# Side-chain swaps in a minibinder against a PAS domain-containing protein

Target, a PAS domain-containing protein from Pseudomonadota: MQSFDAISTAALHGMDDAGLDALSYGVIGLDRNGLVVVYNATEAALAGLSRSRVVGGQFFDNIAQCMNNFMVAQRFEDEPELDAVIDFVLTLRMKPTPVKLRLLQTRDVPLRYVLVERDLAGR

Starting binder, 94 residues: MSEDLERLLRMLEEEDDPLGIALAKMFAQVAKDAPKITSLSRLKDLYRDYQLVAALMRERLAEVFPDDPEIQEVAERVMDEIRRKIEEKIKENQ

In silico complex, binder last:
């Protein structure tokens, strides 16, 4: 199992659904038009959004507007090679939640990835 | 990073408030990114994002530090500094 900080874009792309669902962190895979292709079980459970309602949707426009900004969505448009960990606050379902996001994109993998690690300490 | 933002981060770190720390770091990112933007529509989007983060910070400080006017005053100065920077960029690109 690959850690949040060490997993590669290629490794994520090569994992099947069972492998992605076994990760302890959320995994969101987007095509280059922003449609959700991957939404692993960990993210679905912790975000409280069903995979069936998220997959095929426009992620930044319709599902996670709190990420439709410079810190997240714009980075994918500006940086064709991207690997960055940022501190962020999710406002999904109106409950502010501190997270670490890892933004992953490489030119040779067709999906953009947003990885979500929730800080369980100090809630 | 401005002196007030550094002070705010130190105060939140001393209180071990992860949500407050994350919000303050988002302010730091907004302040770092605003000078780089020349698109008016993107600046207006950034301003909307700033307003959301500011509202969350005010709610958090009122919830966790209701009797601490110093941290609330420092946070208001930080938010005011960032607001003015964004407004200046919008004016420059109209």

The target site comprised a strand (Val85 to Val89, with Pro98 nearby), loop residues including Asn68 to Met71, Thr91, Pro96 and Asp119, and helix residues Gln74 and Asp78. All structures and binding changes were computed, not measured, with each variant judged by its predicted interface. Every swap was made in the binder and compared with the current lead.

## P18K

Pro18 lay in helix 2 of the starting binder, which could not be placed reliably on the target. Lysine came out ahead in the prediction and was kept. The binder now settled into position, with Lys18 against target Asp119. Lysine may suit this acidic neighbor, although no salt bridge appeared, and removing proline may have steadied the helix.

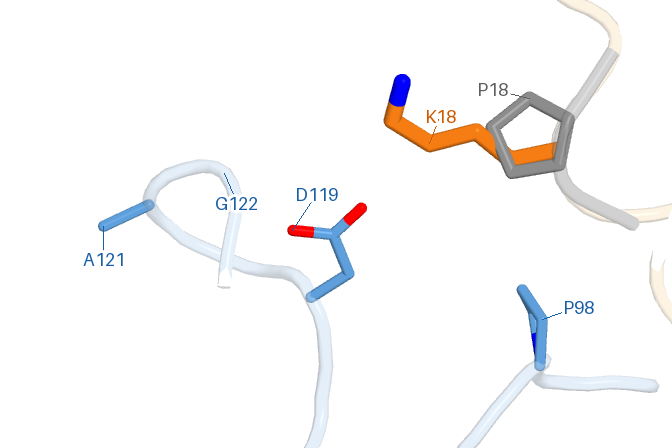
P18K with target Pro98, Asp119, Ala121 and Gly122 (old side chain gray, new orange, target blue). Throughout, dashed lines are the polar contacts of just the one model drawn; a bond that most other predictions lack is treated as absent in the text.

## R42K

Binder Arg42, in helix 3, lay against target Gln74 and formed a salt bridge with Asp78. Lysine was predicted to be tolerated without gain, and arginine stayed. Lys42 only grazed both partners, suggesting that the close salt bridge was dispensable when positive charge remained.

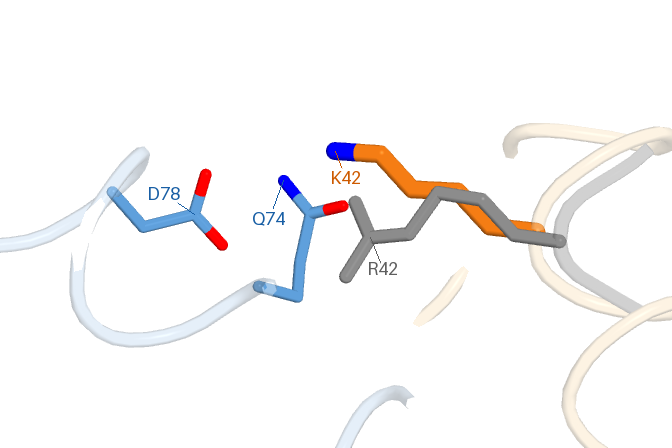
R42K with target Gln74 and Asp78.

## L52Y

Binder Leu52, in helix 3, had no consistent target partner. The tyrosine variant scored about level and was set aside. Tyr52 touched and hydrogen-bonded to target Thr91, but binder Leu56 lost contact with target Pro96, perhaps offsetting the gain.

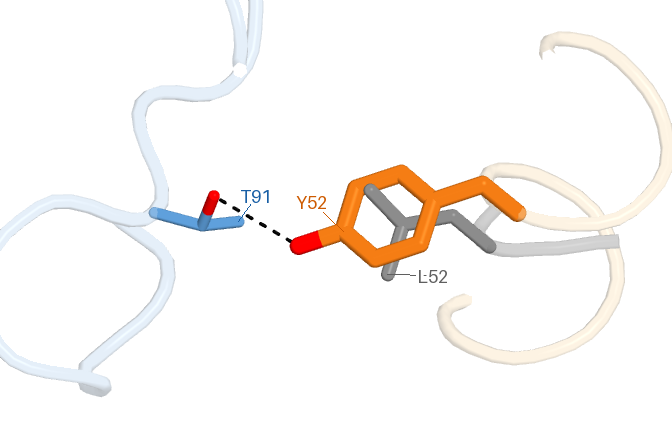
L52Y with target Thr91.

## R42Y

Tyrosine next replaced binder Arg42, the partner of target Gln74 and Asp78. The calculation strongly disfavored it. No reliable binding arrangement remained, possibly because a rigid, neutral ring could not complement the acidic surface as arginine or lysine could.

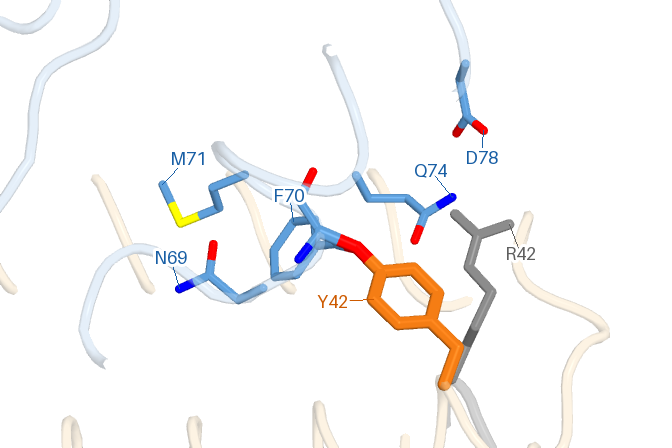
R42Y with target Asn69, Phe70, Met71, Gln74 and Asp78.

## D45K

Binder Asp45, in helix 3, made no lasting target contact. Lysine was predicted to boost binding and joined the current lead. Lys45 hydrogen-bonded to the backbone of target Asn68, probably because it offered the reach and donor group that aspartate lacked.

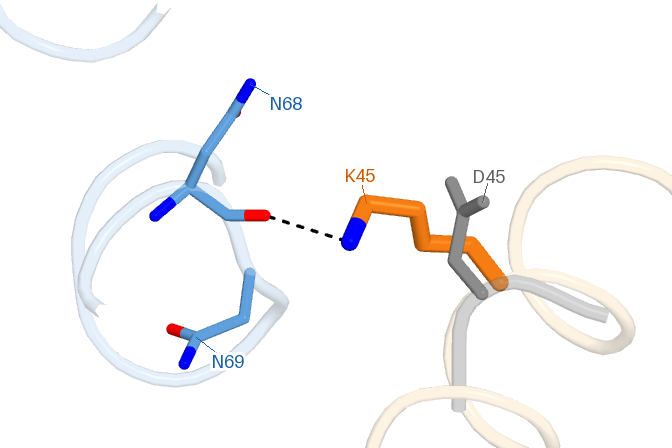
D45K with target Asn68 and Asn69.

## V53I

Binder Val53, also in helix 3, did not regularly touch the target. Isoleucine scored above it and was retained. Ile53 found no partner either, but binder Asp49 gained a hydrogen bond to the backbone of target Phe70. The extra methyl group may have acted indirectly, by adjusting the binder's internal packing.

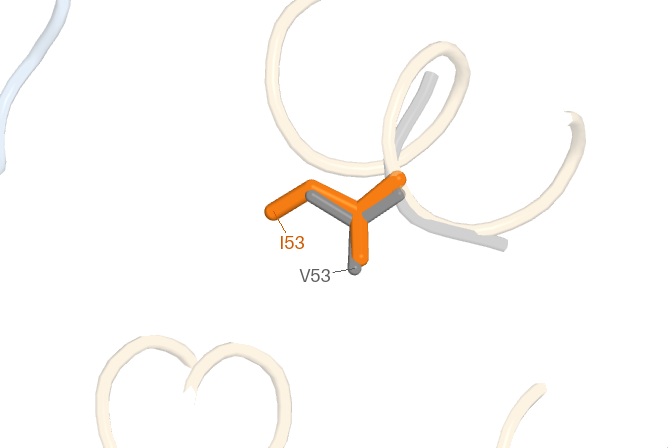
V53I, with no target residue near enough to be drawn.

## R42W+K45Y

Aromatic rings replaced binder Arg42, which met target Gln74 and Asp78, and Lys45, which bonded to target Asn68. The pair came out behind in the prediction. Trp42 rested against target Phe70 and Gln74, while Tyr45 only brushed Asn68. Binder Ile37 reached Phe70 and Lys18 reached target Gly122, but binder Val30 and Leu46 left Phe70 and Asp49 lost its bond there. The new contacts apparently did not repay the lost ones, though neither swap could be blamed alone.

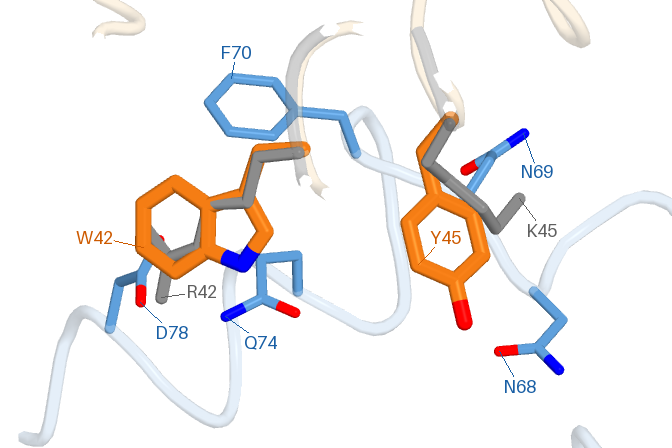
R42W+K45Y with target Asn68, Asn69, Phe70, Gln74 and Asp78.

## L19F

Binder Leu19, in helix 2, sat against target Val89, Pro96 and Pro98. Phenylalanine was predicted to be highly damaging. It kept all three partners, but binder Asp49 lost both its contact with target Asn69 and its Phe70 hydrogen bond. The larger ring may have tilted the binder away from that loop.

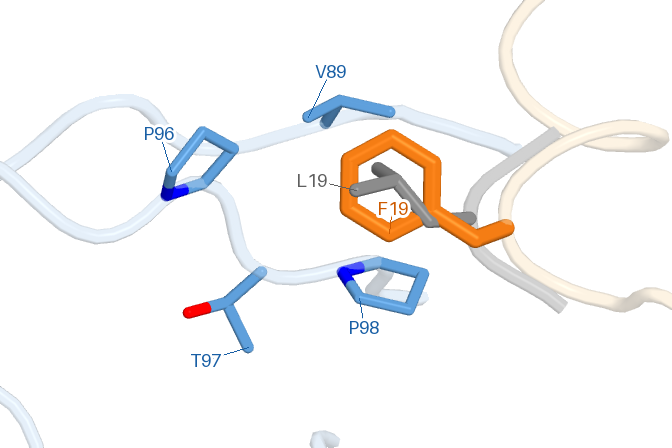
L19F with target Val89, Pro96, Thr97 and Pro98.

## K25Q

Binder Lys25, in helix 2, formed a salt bridge with target Asp87 while lying near the like-charged target Lys100. Glutamine scored far below it. Gln25 still touched Asp87, but the salt bridge disappeared, as did the bond from binder Asp49 to target Phe70. The attraction to Asp87 probably outweighed any repulsion from Lys100.

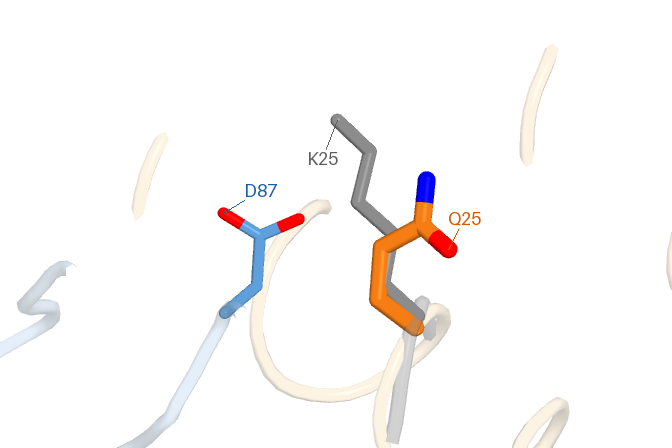
K25Q with target Asp87.

## A22G

Binder Ala22, in helix 2, rested its methyl group on target Pro98. Glycine was predicted to diminish binding sharply. Gly22 made only a glancing contact with target Val89. The swap probably both left a gap and loosened the helix.

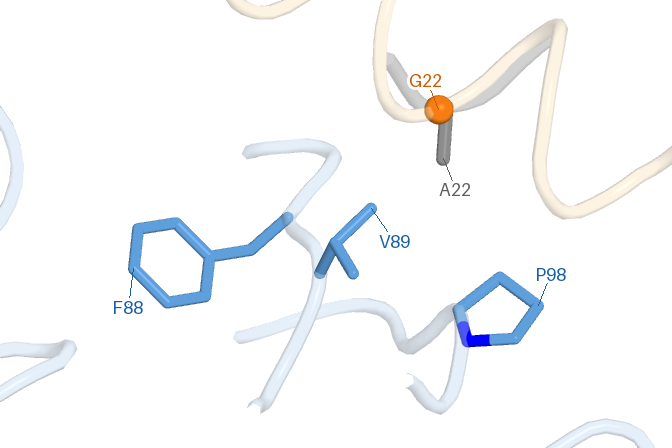
A22G with target Phe88, Val89 and Pro98.

## L46F+D49N

In binder helix 3, Leu46 touched target Phe70, while Asp49 met Asn69 and Phe70 and bonded to the latter's backbone. The double swap fell far behind in the prediction. Phe46 stayed on Phe70, but Asn49 left it, keeping Asn69 and bonding to the backbone of target Asn68. Binder Lys45 lost its own Asn68 bond, and Ile37 displaced Val30 as a Phe70 partner. The rearranged hydrogen bonds were a plausible cause, but the two swaps could not be separated.

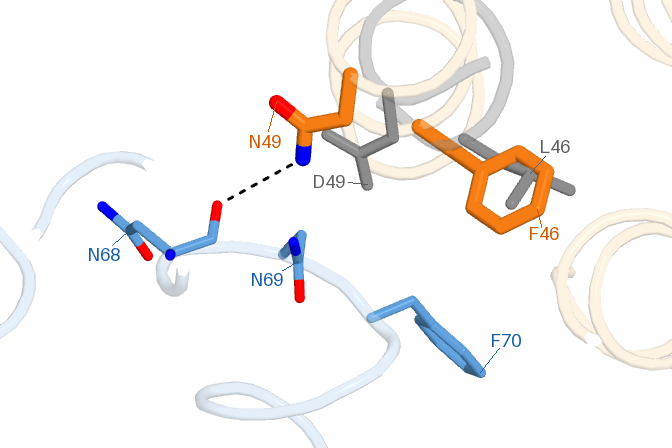
L46F+D49N with target Asn68, Asn69 and Phe70.

## L56K

Binder Leu56, in helix 3, leaned on target Thr91. Lysine was heavily disfavored by the calculation. It still reached Thr91, but binder Leu19 lost target Pro98. A charged group may have fitted poorly beside this largely nonpolar patch.

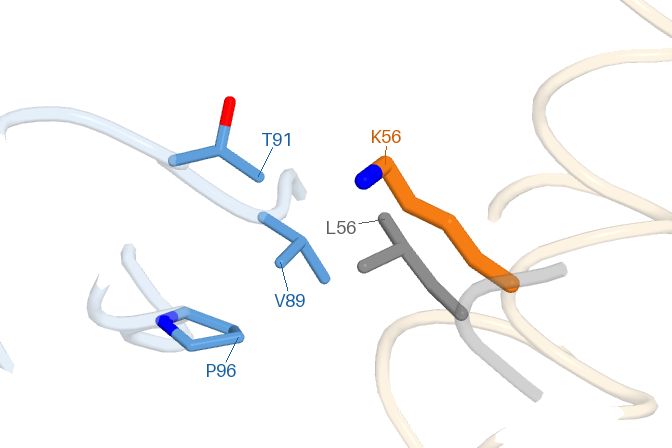
L56K with target Val89, Thr91 and Pro96.

## L23A

Binder Leu23, in helix 2, contacted target Val89. With alanine, the variant scored far below the current lead. The binder could no longer be positioned with confidence, suggesting that leucine's bulk supported the hydrophobic contact, the binder's fold, or both.

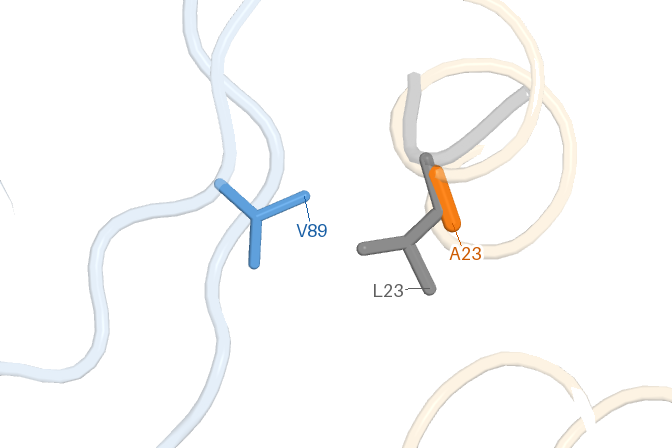
L23A with target Val89.

## L19V+Q29Y

In binder helix 2, Leu19 touched target Val89, Pro96 and Pro98, and Gln29 touched target Phe70 and Met71. The pair was predicted to be advantageous and was carried forward. Val19 gave up Pro96, while binder Lys18 gained Pro98. Tyr29 kept both partners, added target Ile86 and hydrogen-bonded to the backbone of target Asp87. A ring tipped with a hydroxyl plausibly suited nonpolar side chains beside a strand backbone, although neither swap was tested alone.

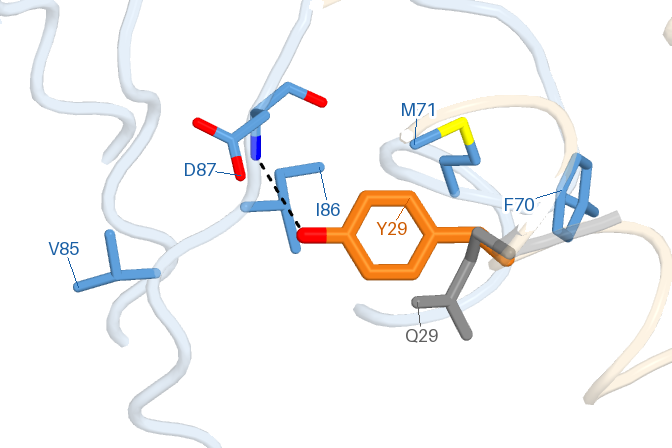
Q29Y with target Phe70, Met71, Val85, Ile86 and Asp87.

## F27L+I37F

Neither binder Phe27, in helix 2, nor Ile37, in the following loop, held a persistent target contact. The calculation favored the double swap, which became the current lead. Leu27 remained off the interface, whereas Phe37 met target Phe70. That aromatic contact may have helped, but so might a change in internal packing from Leu27.

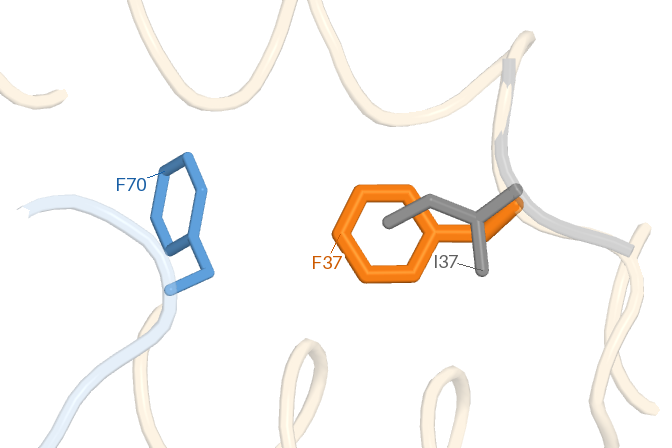
I37F with target Phe70.

## L52Y

Binder Leu52, still without a regular target partner, was again swapped for tyrosine. Predicted binding was essentially unchanged, and leucine stayed. Tyr52 again hydrogen-bonded to target Thr91, this time with no contact lost elsewhere, so the bond itself seemed to add little.

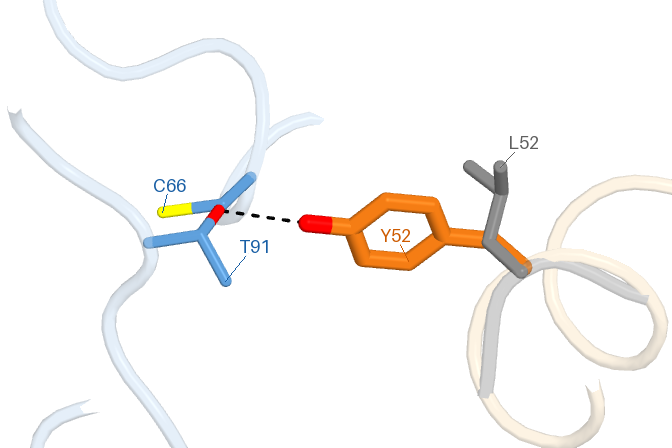
L52Y with target Cys66 and Thr91.

## L46F+L56I

Binder Leu46 lay against target Phe70, and Leu56 against target Thr91. This variant scored below the current lead and was dropped. Phe46 kept its partner, Ile56 scarcely reached Thr91, and binder Tyr29 gained a hydrogen bond to target Arg75. The weakened Thr91 contact may have mattered, but Phe46, present in both disfavored pairs that altered this position, could also have contributed.

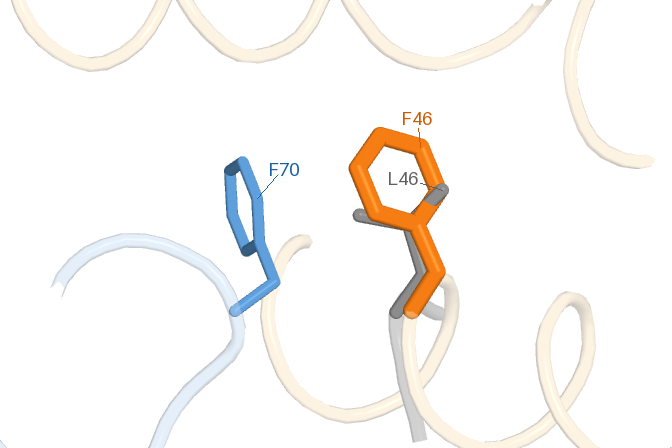
L46F with target Phe70.

## The resulting design

The best design carried P18K, L19V, F27L, Q29Y, I37F, D45K and V53I. It scored far above the starting binder, and its predicted interface was confident.

Final binder: MSEDLERLLRMLEEEDDKVGIALAKMLAYVAKDAPKFTSLSRLKKLYRDYQLIAALMRERLAEVFPDDPEIQEVAERVMDEIRRKIEEKIKENQ

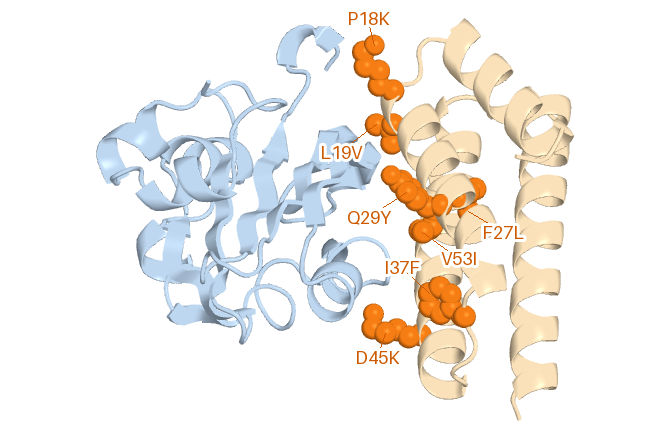
The final complex, with the target pale blue, the binder pale orange and side chains differing from the start as orange spheres.

## What the predictions favored against this target

Binder helix 2 covered the target's nonpolar strand surface. The predictions favored leucine at 23 against target Val89, alanine over glycine at 22, and a modest aliphatic side chain at 19 near target Pro98. Binder Met26 spanned target Met71, Phe88 and Val89 but was never varied.

Target Phe70 was surrounded by binder Tyr29, Val30, Asp33, Phe37, Leu46 and Asp49. Aromatic rings at 29 and 37 were favored, each as part of a pair. In helix 3, the preferred arrangement had Lys45 and Asp49 bonding to the backbone of target Asn68 and Phe70, respectively, leucine at 56 against target Thr91, and isoleucine at 53 behind the interface.

Positive side chains suited the target's aspartates: lysine at binder position 18 near Asp119, lysine at 25 for Asp87, and arginine or lysine at 42 near Asp78.

The predictions argued against neutralizing binder positions 25 or 42, trimming 22 or 23, and placing phenylalanine at 19 or lysine at 56. Combinations with rings at 45 or 46 were also disfavored, and an extra hydrogen bond from position 52 brought no predicted benefit.